# Substitution notes for a nanobody against a ribonuclease inhibitor-like protein from *Scomber japonicus*

## Starting design and target

The target is a ribonuclease inhibitor-like protein from *Scomber japonicus*, and the sequence shown may be one domain of it. Proteins of this family are built from leucine-rich repeats.

Target sequence: MSEEVLDEFNLEDLYDCGLSETHCEVLASALKSNPHLTHLDLTNNKLSDSSVKRLSAGLESPNCGLKTLILVDCGVSETHCEVLASALKSNPHLTHLDLSWNKLSDSSVKRLSAGLESPNCRLETLILFGCSLSKISCDYLASALKANPSHLRELNLSYNSLQDSDMN

The binder is a nanobody of 118 residues, numbered sequentially along the chain shown rather than by an antibody scheme.

Starting design: QVQLVESGGGLVQAGGSLRLSCAASGSSFGFRYMGWYRQAPGKQRDFLAVIYPEKPTKYADSVKGRFTISRDNAKNTAYLQMNSLKVEDTAVYYCAAWEYFGIPLDYWGQGTQVTVSS

Folding the sequences together gives this model.
Amino acid sequence: MSEEVLDEFNLEDLYDCGLSETHCEVLASALKSNPHLTHLDLTNNKLSDSSVKRLSAGLESPNCGLKTLILVDCGVSETHCEVLASALKSNPHLTHLDLSWNKLSDSSVKRLSAGLESPNCRLETLILFGCSLSKISCDYLASALKANPSHLRELNLSYNSLQDSDMN
Amino acid sequence: QVQLVESGGGLVQAGGSLRLSCAASGSSFGFRYMGWYRQAPGKQRDFLAVIYPEKPTKYADSVKGRFTISRDNAKNTAYLQMNSLKVEDTAVYYCAAWEYFGIPLDYWGQGTQVTVSS
Repeated sequence: MSEEVLDEFNLEDLYDCGLSETHCEVLASALKSNPHLTHLDLTNNKLSDSSVKRLSAGLESPNCGLKTLILVDCGVSETHCEVLASALKSNPHLTHLDLSWNKLSDSSVKRLSAGLESPNCRLETLILFGCSLSKISCDYLASALKANPSHLRELNLSYNSLQDSDMN
Repeated sequence: QVQLVESGGGLVQAGGSLRLSCAASGSSFGFRYMGWYRQAPGKQRDFLAVIYPEKPTKYADSVKGRFTISRDNAKNTAYLQMNSLKVEDTAVYYCAAWEYFGIPLDYWGQGTQVTVSS
């Protein structure tokens, strides 16, 4: 029932929807039970730590077929990055992650980098446009990419107050 | 094939205003994000503004408070209102569109020249 309802909705229609913990529970259930749910765009839904923890069981599920996860301007916290790192370690289908316009602390990026280092991480595209990244964060990302170099094809760190030398 | 056509460029004195338009057409214009970039001679394209579905907008710091992005989904058109123009704003202005923000863009307009004289 809930799977059929979510299949009828275009998940791109969830952007700016005021998503609650209850909605995140439904999404997690859908991710566990529907391997055809390959795209999830939650842009401009300010997700609480508790909401993202509810999603984590779905994102980590072996039946999760999610390839693209868009969390643009979602108030991403260190806790969100822990969940995302766990998802990257658990879900080899996830190839595209967009975290643009989330102010990311060095500790958040460190958490995310632990997921990027995993041999099970198959991410091809990582977008961190406008995330207020520091040089320390870029060092974490560079280290992670050296440890797992074979899949990432696109890395967008534009508009982060970084100088070009910070990225070379 | 998606087509993006910019218009509204031209010559303007410093302190003046221009409004750029970007009309989108093609087999399926349903992009969630539209944006504007500019490129001065000999420089890389610089991000200016993006508009998300419905309302949220983001701007480069260099243009905050002077430029406003908007869209009319019924007309499949994005706008860039540029106020308090400076000589440094002289560039070719490009419209861009995406289904998912941050995916490399294959849909650019031809560009429209904006020249700001002192």

Every structure, contact and change in binding described here is computed by a structure prediction model; these are reasonable guesses, and nothing has been measured.

The modelled site on the target combines strand residues, such as H39, D41, I70, D98 and F129's neighbour I127, with loop residues, such as D13, Y15, N44, D73 and W101. It offers acidic groups beside exposed aromatic rings. In the starting design, binder R32 (CDR1) forms a salt bridge with target D13. In CDR2, Y52 lies against T43 and V72, P53 and E54 against Y15, and P56 against N44, while K58 pairs with D73 and also covers W101. In CDR3, Y100 contacts H39 and I70, F101 contacts F129, I103 contacts H96, and P104 contacts E154. Framework residues contribute too: F47 meets W101 and F129, A60 meets Y159, and the backbone of D61 hydrogen-bonds to Y159.

Each design below is compared with the working design, meaning the best one so far.

## 1. P53I

This substitution is in CDR2, where binder P53 rests on target Y15. Predicted affinity is higher, and P53I is carried forward into the working design. I53 still contacts Y15, while neighbouring Y52 gains contact with Y15 and a hydrogen bond to D41 but gives up V72. A likely reason is that isoleucine offers Y15 a larger, more flexible nonpolar surface than proline.

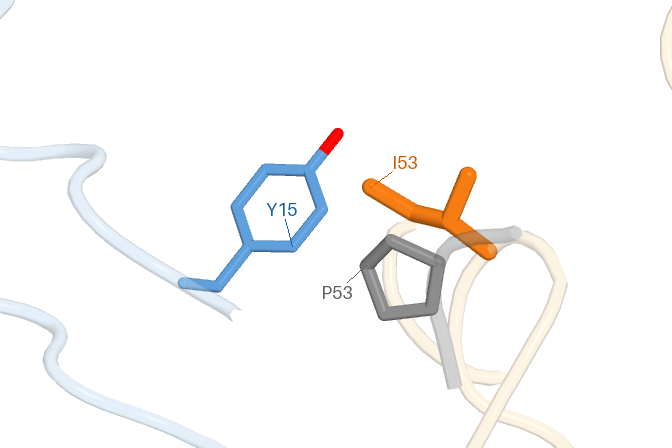
Close-up of P53I with target residue Y15; the old side chain is gray, the new one orange and the target blue. Dashes in these pictures mark polar contacts in a single prediction; only those that persist from model to model count as bonds in the text.

## 2. F101D

In CDR3, F101 sits against target S100, W101 and F129, and here it becomes aspartate. The substitution is predicted to diminish binding severely, so the working design is unchanged. The model does not settle on a position for D101, so no new contacts can be read. Probably a small, charged side chain cannot replace phenylalanine beside two aromatic residues.

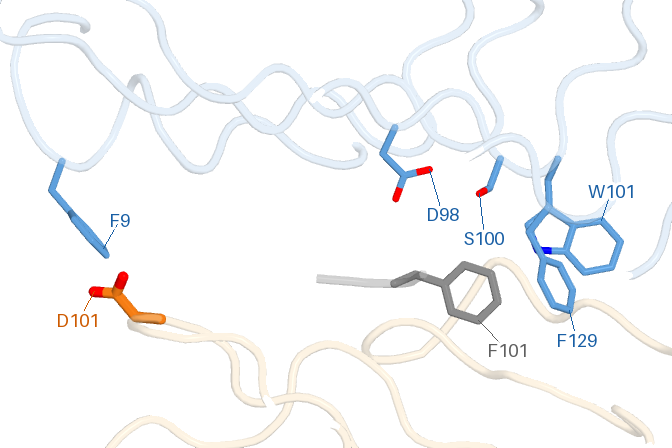
Close-up of F101D, the variant laid onto the earlier design's pose, with target residues F9, D98, S100, W101 and F129.

## 3. K58W and Y59V

Both substitutions fall at the end of CDR2. K58 forms a salt bridge with target D73 and lies along W101; Y59 only grazes W101 and Y159. Together the changes are expected to hurt binding badly, and neither is kept. The placement of both new residues is uncertain. Tryptophan cannot supply the positive charge that faces D73, which may explain much of the loss, though the contribution of Y59V is not separated.

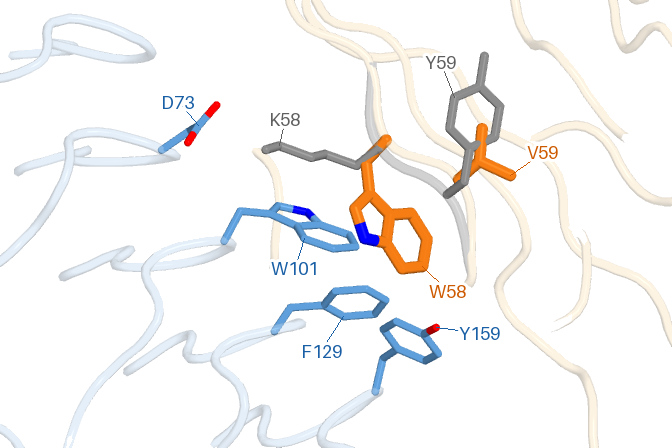
Close-up of K58W and Y59V, the variant laid onto the earlier design's pose, with target residues D73, W101, F129 and Y159.

## 4. Y52S

Y52, in CDR2, contacts target Y15 and T43 and hydrogen-bonds to D41. Serine takes its place. Predicted affinity is much lower, and the working design keeps its tyrosine. S52 has no reliably modelled position. Serine is polar but far smaller and not aromatic, so it probably cannot cover the same surface.

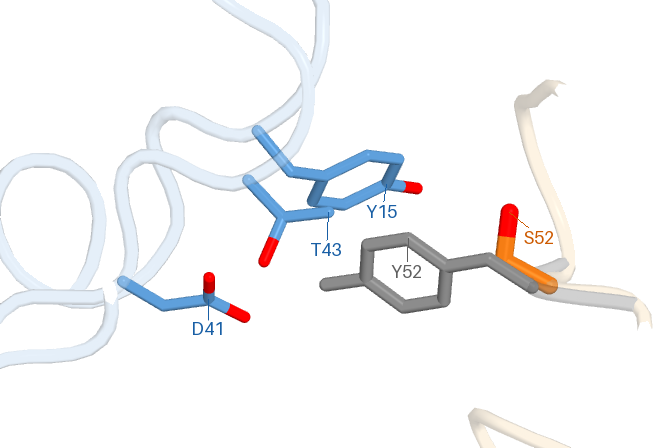
Close-up of Y52S, the variant laid onto the earlier design's pose, with target residues Y15, D41 and T43.

## 5. I53Y

This design returns to position 53, where the isoleucine now lies against target Y15, and puts tyrosine there. The change is expected to hurt binding, though less drastically than the three before it, and I53 stays. Y53 still contacts Y15, so the contacts do not explain the drop; the larger, more polar side chain may simply suit this spot less well.

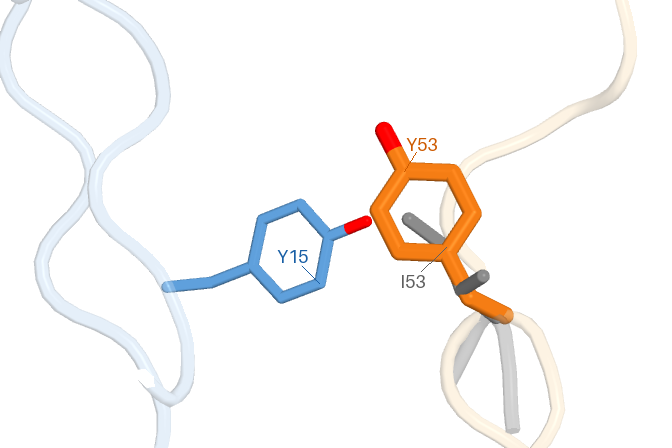
Close-up of I53Y with target residue Y15.

## 6. Y33F and I53V

Y33, in CDR1, lightly touches target T43 and V72, while I53 contacts Y15. The two substitutions are tried together. They are predicted to diminish binding strongly, and the working design retains both original residues. The model gives no dependable position for either new side chain. Valine is smaller than isoleucine and phenylalanine lacks tyrosine's hydroxyl, but which loss matters cannot be told from this pair.

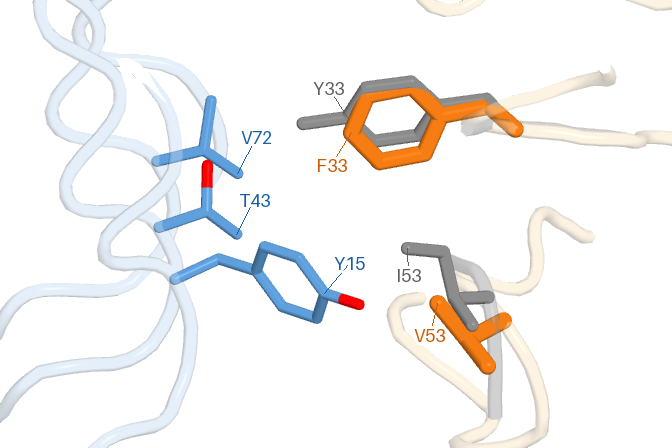
Close-up of Y33F and I53V, the variant laid onto the earlier design's pose, with target residues Y15, T43 and V72.

## 7. W98K and Y100R

Both substitutions are in CDR3. W98 makes no steady contact with the target, and Y100 lies against I70. As a pair they are predicted to boost binding by a large margin, and both enter the working design.

The binder shifts in its modelled pose. R100 now forms a salt bridge with target D13, a role R32 held before; R32 instead pairs with D98 and contacts I70. Y52 regains V72 and leaves Y15. K98 still has no steady contact. Added positive charge facing an acidic surface is the likely benefit, with R100 the more visible contributor, although the two changes are not isolated.

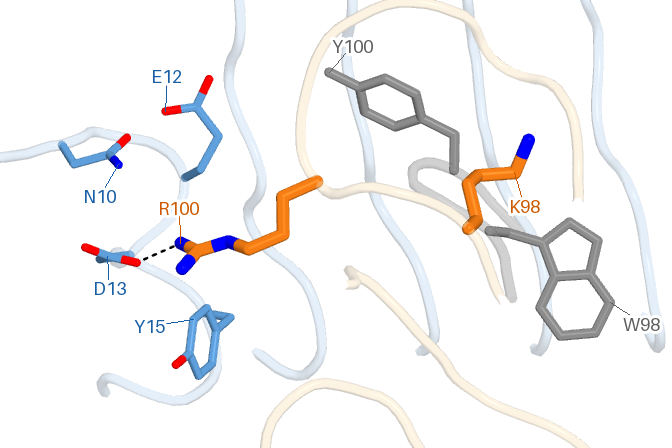
Close-up of Y100R and W98K, the old binder laid onto the new pose, with target residues N10, E12, D13 and Y15.

## 8. Y52M and P56F

In CDR2, Y52 contacts target T43, V72 and W101, and P56 contacts N44 and D73. Methionine and phenylalanine replace them. Predicted affinity is much lower, and neither substitution is adopted. M52 keeps only T43, whereas F56 spreads over T43, N44, V72 and D73. The pose moves again: R32 trades D98 and I70 for D41, and V50 loses W101. Extra contact from F56 evidently does not compensate in the model, perhaps because the aromatic ring at 52 is gone.

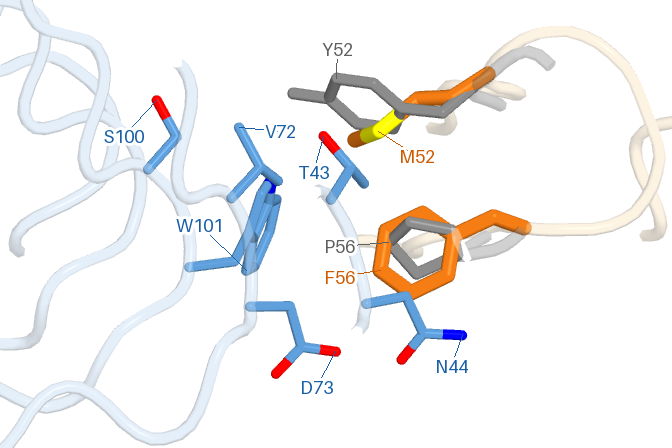
Close-up of P56F and Y52M with target residues T43, N44, V72, D73, S100 and W101.

## 9. K55G

K55, in CDR2, makes only slight contact with target D16, T43 and N44. Glycine removes its side chain. The substitution is expected to hurt binding greatly, and K55 remains. G55 has no steady contact; nearby, E54 moves onto Y15 and P56 loses D73. Losing a positive charge near D16 is a plausible cost, but the listed contacts do not account for so large an effect.

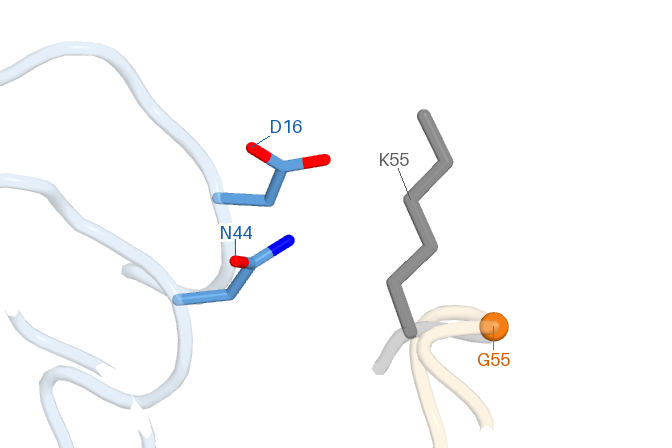
Close-up of K55G with target residues D16 and N44.

## 10. P56R and F101R

P56 rests on target N44 and D73. F101, since the pose shift, barely meets E12. Arginine is placed at both positions. The pair is predicted to diminish binding sharply, and the working design is left as it was. This happens even though R101 forms salt bridges with E12 and D13 and touches F9, and R56 hydrogen-bonds to N44. R32 also adds a salt bridge with D41. The contacts do not explain the result; they show only that more charge pairing does not guarantee a better prediction.

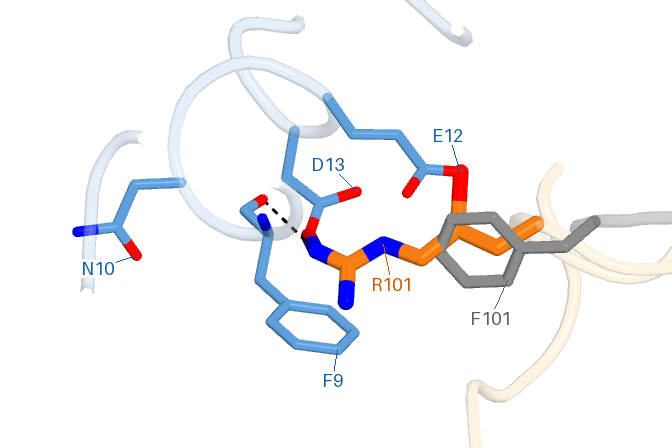
Close-up of F101R with target residues F9, N10, E12 and D13.

## 11. Y52I, K58R and G102L

Three substitutions are combined. Y52 covers target T43, V72 and W101; K58 pairs with D73 and lies on W101; G102, in CDR3, has no steady contact. Predicted affinity is far lower, and none of the three is carried forward. All three new residues lack a trustworthy modelled position. Since K58R preserves the positive charge, charge alone cannot explain the fall; loss of the aromatic ring at 52 is one candidate among three.

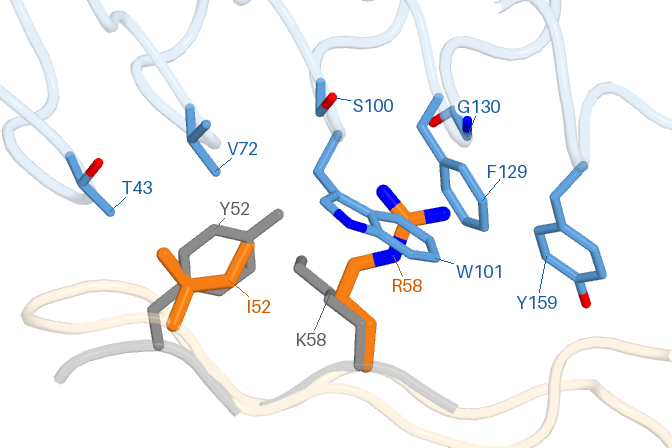
Close-up of Y52I and K58R, the variant laid onto the earlier design's pose, with target residues T43, V72, S100, W101, F129, G130 and Y159.

## 12. R32K and P56L

R32, in CDR1, forms a salt bridge with target D98 and contacts I70, while P56 contacts N44 and D73. Predicted affinity is essentially level with that of the working design, so the substitutions are not retained. K32 pairs with D41 and hydrogen-bonds to T43, and L56 keeps both of P56's contacts. Y52 gains a hydrogen bond to W101, but I53 leaves Y15 and E54 comes near D41, a like charge. Preserved positive charge at 32 probably helps keep the balance even.

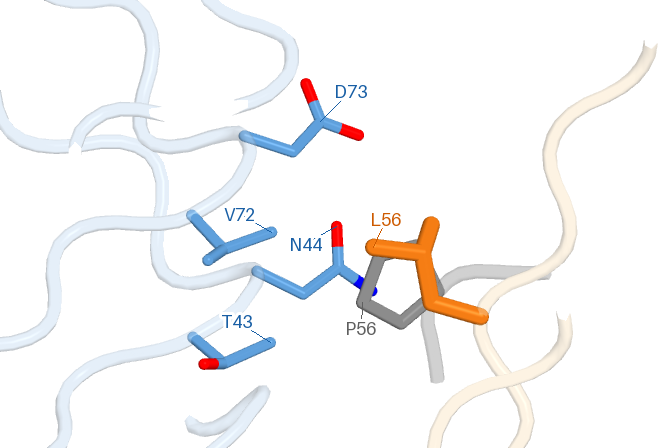
Close-up of P56L with target residues T43, N44, V72 and D73.

## 13. Y52I and I53F

These neighbours in CDR2 change together: Y52 contacts target T43, V72 and W101, and I53 contacts Y15. The pair is expected to hurt binding heavily, and the working design keeps Y52 and I53. I52 retains only W101, while F53 holds Y15 and adds T43. P56 loses D73, and D61's backbone loses its hydrogen bond to Y159. Isoleucine's smaller, non-aromatic side chain probably covers less of the site than tyrosine, though I53F may share the blame.

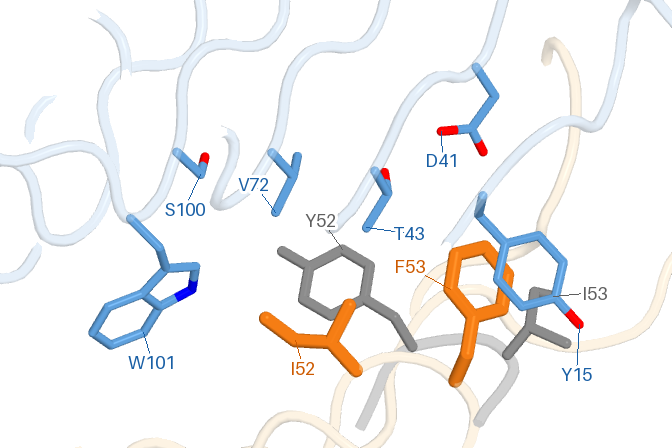
Close-up of Y52I and I53F with target residues Y15, D41, T43, V72, S100 and W101.

## 14. K58F and F101N

K58 forms a salt bridge with target D73 and lies on W101; F101 lightly touches E12. With phenylalanine and asparagine in their places, predicted affinity is much lower, and both originals stay. F58 still contacts D73 and W101 but cannot form the salt bridge, and N101 has no steady contact. K55 gains a salt bridge with D16, while Y52 loses W101. The missing charge opposite D73 is a likely cost, although F101N is not ruled out as a cause.

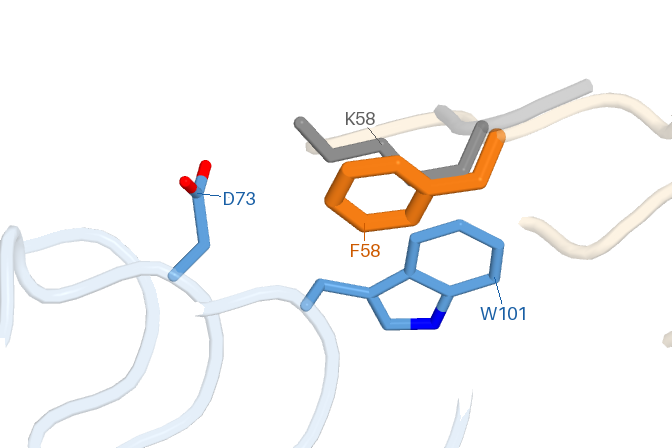
Close-up of K58F with target residues D73 and W101.

## 15. R32G, P56M and Y59F

R32 pairs with target D98 and contacts I70, P56 contacts N44 and D73, and Y59 grazes Y159. All three are replaced. The combination is predicted to diminish binding severely, and the working design does not change. G32 touches nothing steadily. M56 adds W101, F59's backbone hydrogen-bonds to Y159, and the shifted pose gives Y33 a hydrogen bond to D98, Y52 one to D41, and K55 a salt bridge with D16; Y52 loses W101. The lost positive charge at 32 may outweigh these gains, but the three effects cannot be separated.

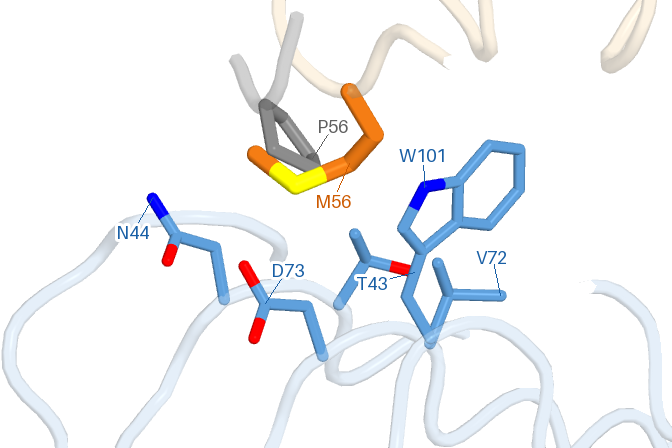
Close-up of P56M with target residues T43, N44, V72, D73 and W101.

## 16. Y33E, E54G and P56L

Y33 and E54 have no steady contact in the working design, and P56 lies against target N44 and D73. Glutamate, glycine and leucine replace them. Together they are predicted to boost binding, and all three are carried forward. L56 keeps the contacts with N44 and D73, G54 lightly touches Y15 and D16, and Y52 gains a hydrogen bond to W101. E33 lies near D98 and binder D106 near E154, both pairings of like charge that would not be expected to help. Removing the negative charge of E54 from an acidic area may be favorable, but no single substitution can be credited.

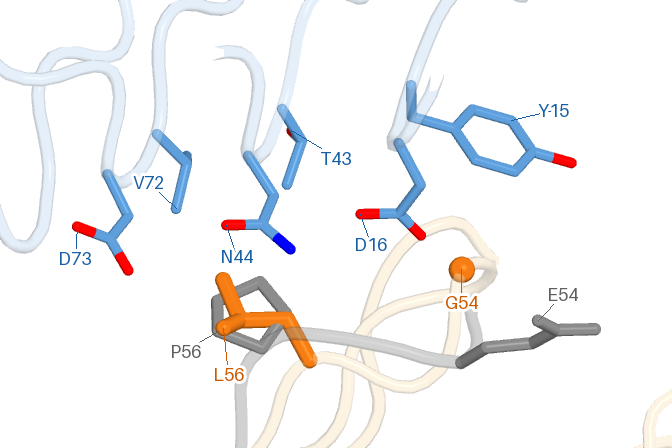
Close-up of P56L and E54G with target residues Y15, D16, T43, N44, V72 and D73.

## The final design

The last working design is the best overall, with predicted affinity much higher than that of the starting design. It carries Y33E, P53I, E54G, P56L, W98K and Y100R.

Final design: QVQLVESGGGLVQAGGSLRLSCAASGSSFGFREMGWYRQAPGKQRDFLAVIYIGKLTKYADSVKGRFTISRDNAKNTAYLQMNSLKVEDTAVYYCAAKERFGIPLDYWGQGTQVTVSS

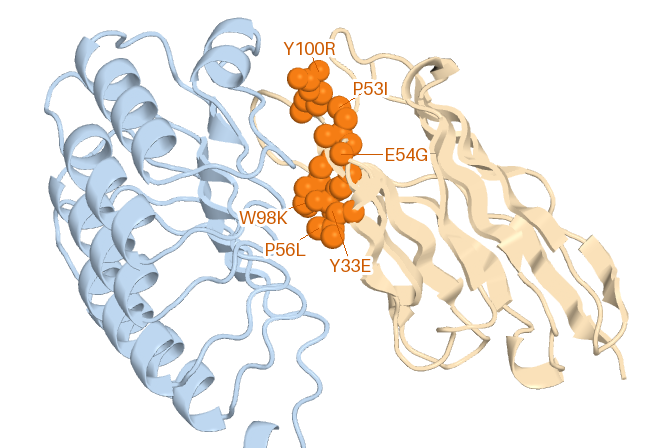
The whole final complex, with the target pale blue, the binder pale orange and the side chains that differ from the start shown as orange spheres.

## What this target wants from a binder

The predictions favor positive charge aimed at the target's acidic residues. In the final model, R32 pairs with D98, K58 with D73, and R100 with D13. Lysine at 32 appears tolerable, whereas glycine there appears only in a failing combination. At 58, tryptophan, phenylalanine and even arginine all accompany large predicted losses, always alongside other changes, so keeping lysine is the cautious choice. K55 also seems worth keeping, although its contacts do not show why.

Position 52 favors tyrosine, which reaches T43, V72 and W101. Serine alone is predicted to be very costly, and methionine and isoleucine fail in combinations. Position 53 favors isoleucine against Y15: proline and tyrosine are predicted to be weaker, while valine and phenylalanine remain entangled with other changes. At 56, a modest nonpolar residue, proline or leucine, suits the contacts with N44 and D73; larger or charged replacements appear only in designs that lose ground.

Position 101 favors phenylalanine, which touches H39 in the final model. Aspartate is predicted to be very poor there, and arginine and asparagine do badly in company. F47, A60 and the backbone of D61 support the edge around W101, F129 and Y159, but no substitution tests them.

The main things to avoid are losing the tyrosine at 52, stripping positive charge from CDR2, and assuming that each added salt bridge helps. The glutamate at 33 and glycine at 54 belong to a favorable set, but their separate value remains open.